# A nanobody against a helical face of a sulfurtransferase

The surface covered by this nanobody was a mostly helical patch on a sulfurtransferase from Gammaproteobacteria. Acidic side chains lay among small and aromatic ones, beside a methionine and a histidine leading into a loop. All structures and binding effects described here were computed, not measured.

Target sequence: MDVEFNPAGFLKNPDDWNEDVMRYIAEREGIELTDEIIDYVKSARAYYQENAVVPPLREFSKMHGGDRKGTHLNKLFHGGPMKKIAMLGGLPQPTGCV

Starting nanobody: QVQLQESGGGLVQAGGSLRLSCAASGNIERLYLLGWYRQAPGKEREFVAAIGWLGTARYADSVKGRFTISRDNAKNTVYLQMNSLKPEDTAVYYCASLLQGYWGQGTQVTVSS

Numbering runs sequentially along each chain, with no antibody scheme. At the start, the binder's CDR2 hydrogen-bonded to target Asp39 through Trp53, Leu54 and Thr56. Binder Leu33, Phe47 and Arg58 covered target Met63 to Gly65, while CDR3 met target Ser43, Met63 and Glu50. Each mutant was built on, and compared with, the best design so far, called the working design.

## The CDR2 turn and CDR3

The mutant combining Gly55Ile and Leu98Tyr scored far below the starting design. Binder Gly55 in CDR2 had only grazed target Asp39, as Leu98 in CDR3 had target Met63. No reliable pose emerged, so those light contacts left the loss unexplained.

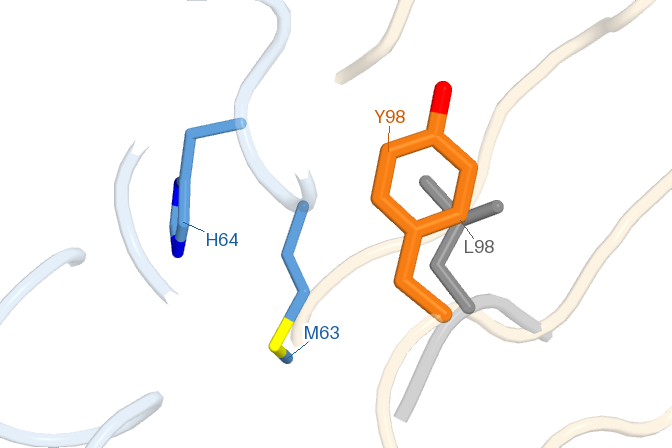
Leu98Tyr near target Met63 and His64, with the old side chain gray, the new one orange and target residues blue. Each close-up shows one of several predicted models, with close polar atoms joined by dashes; the text follows the consensus of the predictions, so the two can differ.

Gly55Ala with Leu99Tyr was expected to reduce affinity sharply. Binder Leu99 had rested against target Ser43 and Met63, and the mutant could not be placed with confidence. Tyrosine may have been too bulky there, or the CDR2 turn may have needed glycine's backbone freedom.

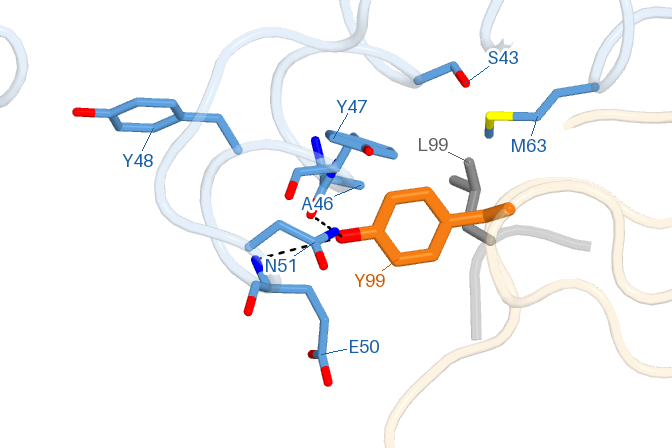
Leu99Tyr among target Ser43, Ala46, Tyr47 and Met63.

Predicted binding was greatly reduced by Leu54Val with Gly55Val. Binder Leu54 had lain against target Asp35, Ile38 and Asp39, its backbone hydrogen-bonded to Asp39. The mutant's pose was uncertain, but adjacent valines, which branch close to the backbone, could have distorted this turn.

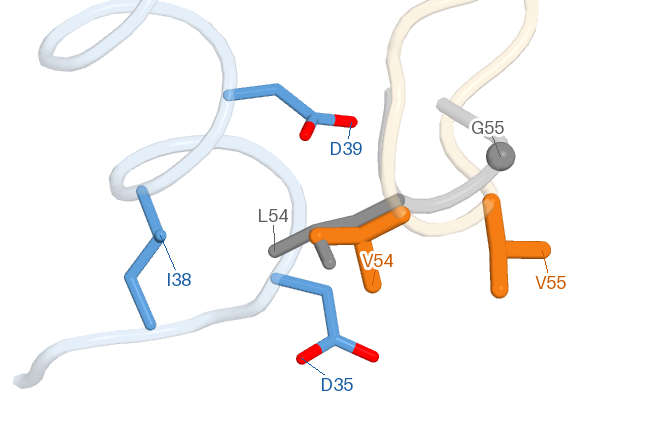
Leu54Val and Gly55Val beside target Asp35, Ile38 and Asp39.

Arg58Lys with Leu99Phe was far inferior by the score. Binder Arg58 had hydrogen-bonded to the backbone of target His64 and leaned on His64 and His72. No dependable complex was obtained. Phenylalanine, like tyrosine, may have crowded binder position 99, though neither ring was tested alone.

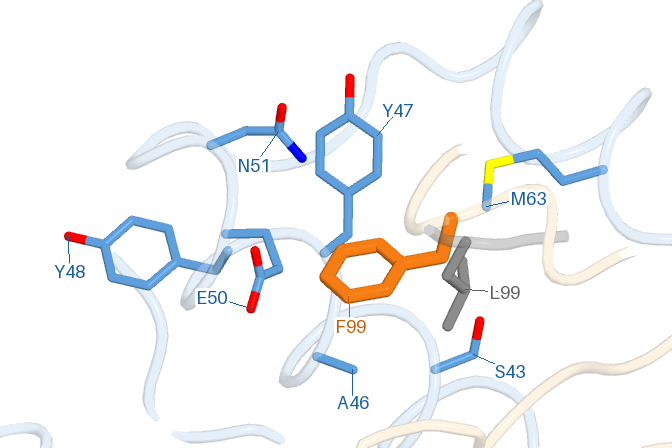
Leu99Phe among target Ser43, Ala46, Tyr47 and Met63.

Leu98Ala with Leu99Ile was predicted to bind much more tightly. Binder Ala98 only brushed target Met63, as leucine had. Ile99 kept the contact with target Ser43 and exchanged Met63 for Ala46 and Tyr47, while binder framework residue Phe47 gained contact with target His64. Isoleucine's shape may have suited this nonpolar part of the helix, or the smaller neighbor may have let CDR3 settle. Both replacements entered the working design.

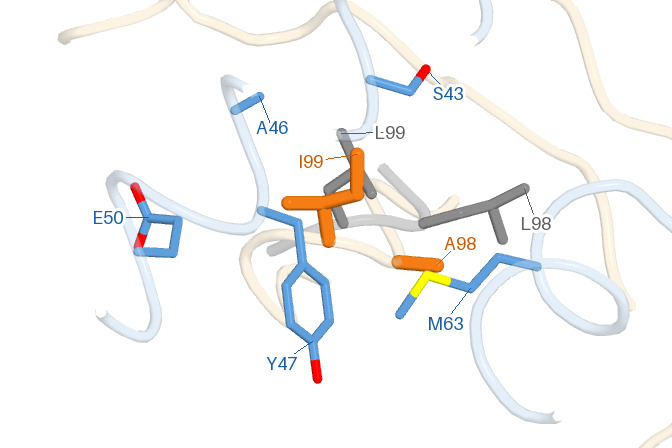
Leu98Ala and Leu99Ile with target Ser43, Ala46, Tyr47 and Met63.

## CDR1 and the flank of CDR2

Leu33Val with Thr56Val scored far below the new working design. Binder Leu33 had covered target Met63 and His64, and Thr56 had hydrogen-bonded to target Asp39 through both side chain and backbone. Valine lacks leucine's reach and threonine's hydroxyl, so either loss could explain why no convincing pose was found.

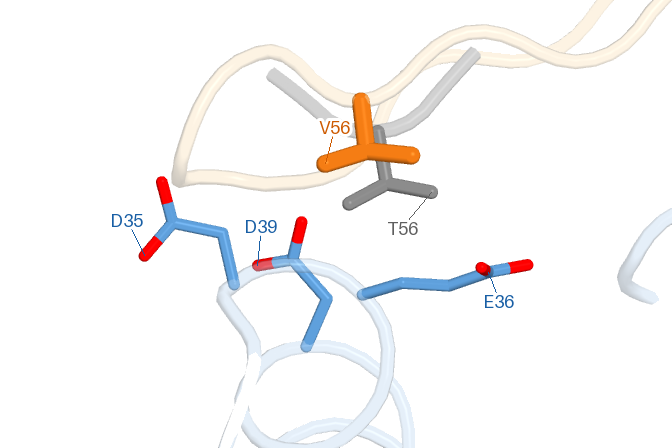
Thr56Val beside target Asp35, Glu36 and Asp39.

Arg30Ile with Arg58Lys was expected to enhance affinity. Binder Arg30 had formed a salt bridge with target Glu50 in the working design, whereas Ile30 made no lasting contact. Lys58 gave up the hydrogen bond to the target's His64 backbone, stayed in contact with His64 and His72, and gained a salt bridge to target Glu36. That pairing may have outweighed the costs, which included binder Tyr32 leaving target Ala46 and binder Glu29 approaching the like-charged target Glu50. Both replacements were kept, casting suspicion on Leu99Phe in the earlier lysine mutant.

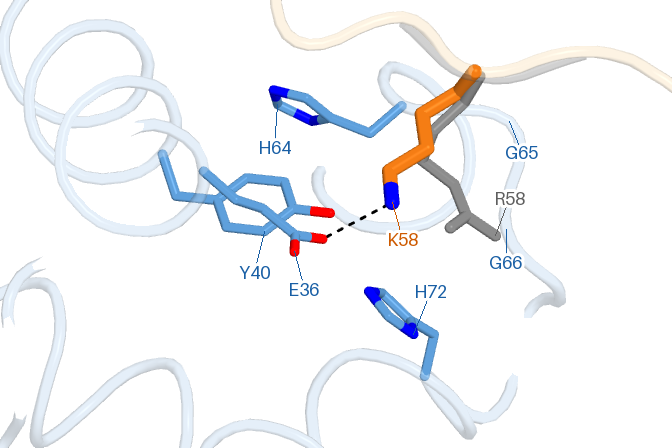
Arg58Lys with target Glu36, Tyr40, His64 and His72.

## Around target Asp39 and along its helix

Gly52Asp with Gly55Arg was predicted to bind far more weakly. Both binder glycines had made only glancing contact with target Asp39. The mutant had no trustworthy pose; an aspartate so near Asp39 may have been repelled, and arginine may have strained the turn.

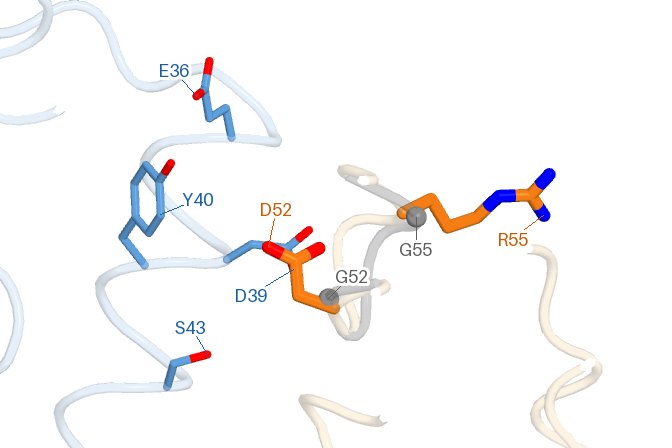
Gly52Asp and Gly55Arg laid onto the earlier pose, near target Glu36, Asp39, Tyr40 and Ser43.

With Gly52His and Gln100Tyr, predicted binding was much reduced. Binder Gly52 had skimmed target Asp39, and Gln100 in CDR3 had lain against target Glu50. Either new ring might have fitted poorly, but the placement was too uncertain to tell.

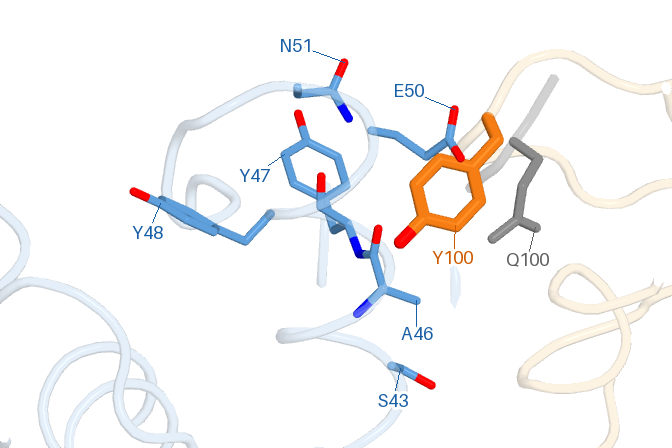
Gln100Tyr laid onto the earlier pose, near target Tyr47, Glu50 and Asn51.

Tyr32Phe with Leu54Phe proved far inferior by the score. In the working design, binder Tyr32 had touched target Lys42, and Leu54 had fitted against target Asp35, Ile38 and Asp39. No reliable pose remained to distinguish the lost hydroxyl at 32 from the added bulk at 54.

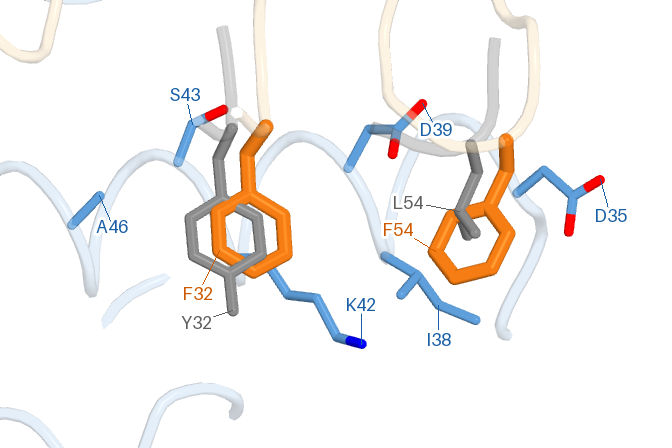
Tyr32Phe and Leu54Phe with target Asp35, Ile38, Asp39 and Lys42.

Leu33Tyr with Gly52Ala was expected to reduce affinity greatly. Binder Leu33 had sat on target Met63 and His64, with Gly52 near target Asp39, and the mutant found no settled position. Together with the valine result, this suggested a preference for leucine at 33, although both tests carried another replacement.

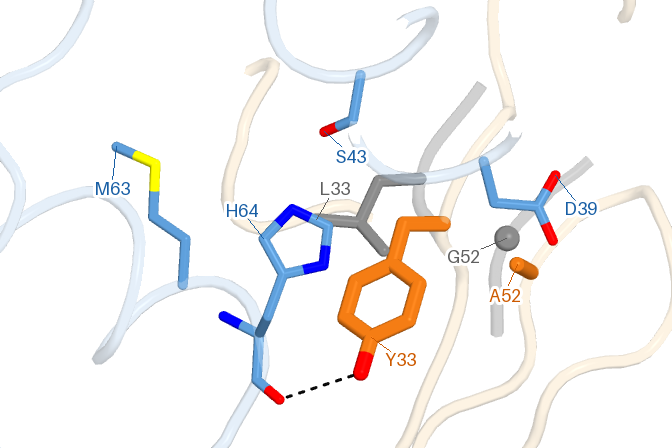
Leu33Tyr and Gly52Ala with target Asp39, Ser43, Met63 and His64.

The pairing of Gly52Thr and Gly55Ala scored far below the working design. Both replacements added side chains where the binder had just reached target Asp39, and the resulting pose was unreliable. Losing Gly55 was again a plausible cause.

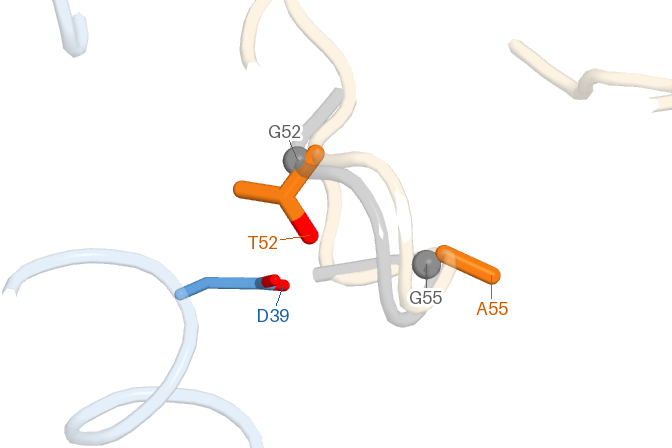
Gly52Thr and Gly55Ala laid onto the earlier pose, beside target Asp39.

Much weaker binding was predicted for Gly52Pro with Leu54Val. The complex could not be modelled confidently. Proline may have bent the binder's backbone near target Asp39, while valine may have fallen short of leucine's contacts with target Asp35 and Ile38.

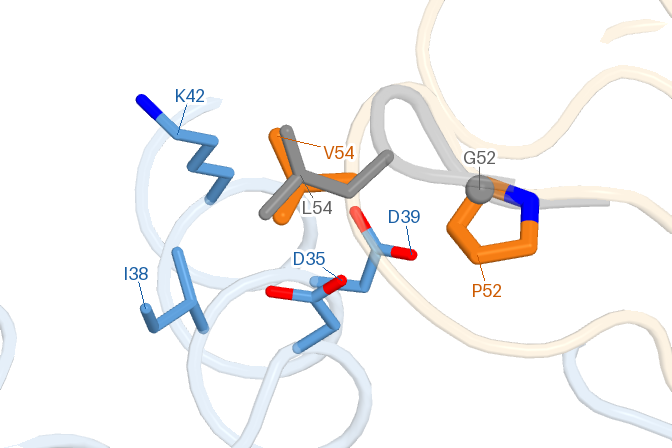
Gly52Pro and Leu54Val laid onto the earlier pose, near target Asp35, Ile38, Asp39 and Lys42.

Glu29Pro with Gly52Phe was far inferior by the score. Binder Pro29 removed the like-charge approach to target Glu50 but made no steady contact, and Phe52 reached target Asp39, Tyr40 and His64. Binder Tyr32, Tyr37 and Ile99 also gained contacts. However, binder Leu33 lost target Met63, Thr56 lost target Glu36, and Trp53 lost its backbone hydrogen bond to target Asp39. The ring may have displaced its neighbors, or proline may have disturbed CDR1.

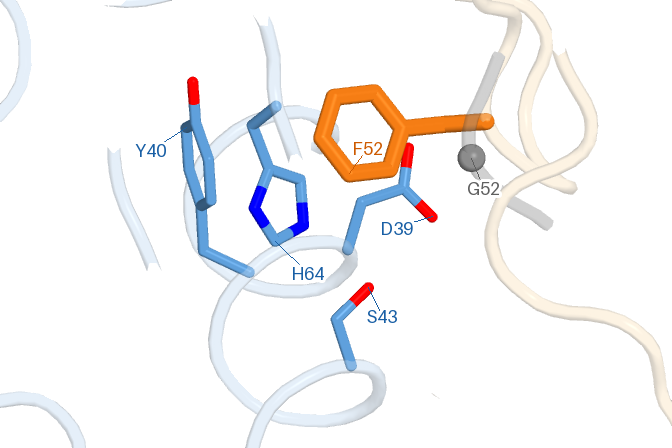
Gly52Phe among target Asp39, Tyr40, Ser43 and His64.

Gly52Lys with Gly55His left predicted binding greatly reduced. Lysine might have paired with target Asp39, which both glycines had bordered, but no credible pose appeared. Any attraction apparently failed to offset the changes to the turn.

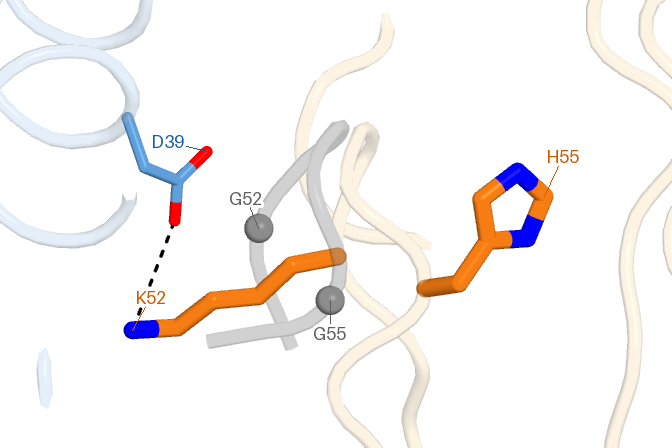
Gly52Lys and Gly55His beside target Asp39.

Gly52Leu with Lys58Asn scored above the working design. Where glycine had hardly met the target, binder Leu52 nestled against Asp39, Tyr40 and His64. Asn58 traded lysine's links to target Glu36 and His72 for hydrogen bonds to target Tyr40 and the His64 backbone. Binder Tyr32 gained a hydrogen bond to target Asp39, and binder Glu29 moved from target Glu50 to Ala46 and Gln49.

Binder Ile99 lost target Ser43, and Trp53 again lost its bond to target Asp39, so that bond seemed dispensable. Leucine may have filled the same space as phenylalanine with less disruption, but its contribution could not be separated from asparagine's. Both replacements were kept.

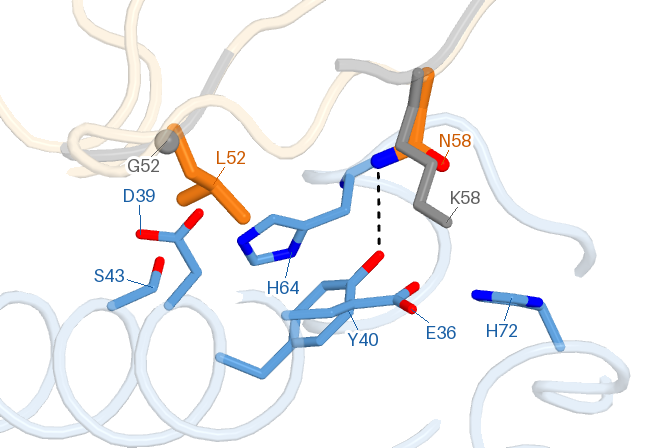
Gly52Leu and Lys58Asn with target Glu36, Asp39, Tyr40, His64 and His72.

## The whole interface

That last mutant was the best overall and was predicted to bind much more tightly than the starting nanobody. It differed from the start by Arg30Ile, Gly52Leu, Arg58Asn, Leu98Ala and Leu99Ile, and its interface was modelled with confidence.

Final nanobody: QVQLQESGGGLVQAGGSLRLSCAASGNIEILYLLGWYRQAPGKEREFVAAILWLGTANYADSVKGRFTISRDNAKNTVYLQMNSLKPEDTAVYYCASAIQGYWGQGTQVTVSS

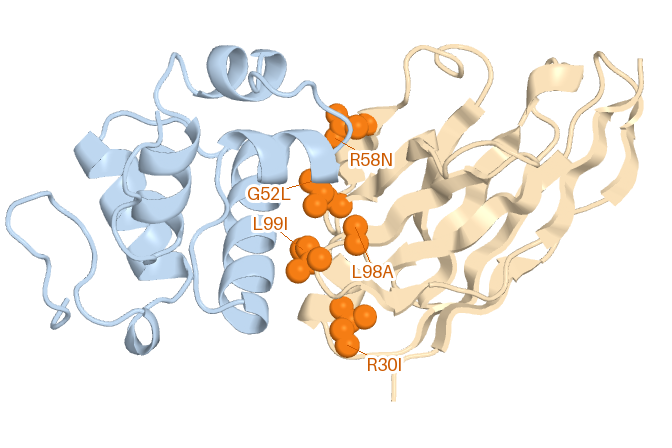
The final complex, with the target pale blue, the binder pale orange and side chains that differ from the start as orange spheres.

The predictions favored a binder that surrounded target Asp39 with hydrogen bonds, from the backbone at positions 54 to 56 and the hydroxyls of Thr56 and Tyr32. Medium-sized aliphatic side chains supplied much of the packing: Leu54 on target Ile38, Leu52 by target Tyr40, Leu33 on target Met63 and His64, and Ile99, alongside a small Ala98, on target Ala46 and Tyr47. Binder position 58 suited a polar side chain near target His64, with no positive charge needed when Leu52 was present.

Because replacements came in pairs, the cautions remained inferences. The predictions disfavored every mutant that replaced binder Gly55, put valine at 33, 54 or 56, or put an aromatic ring at 33, 52, 54, 99 or 100. At position 52, they favored leaving glycine only for leucine, accompanied by Asn58.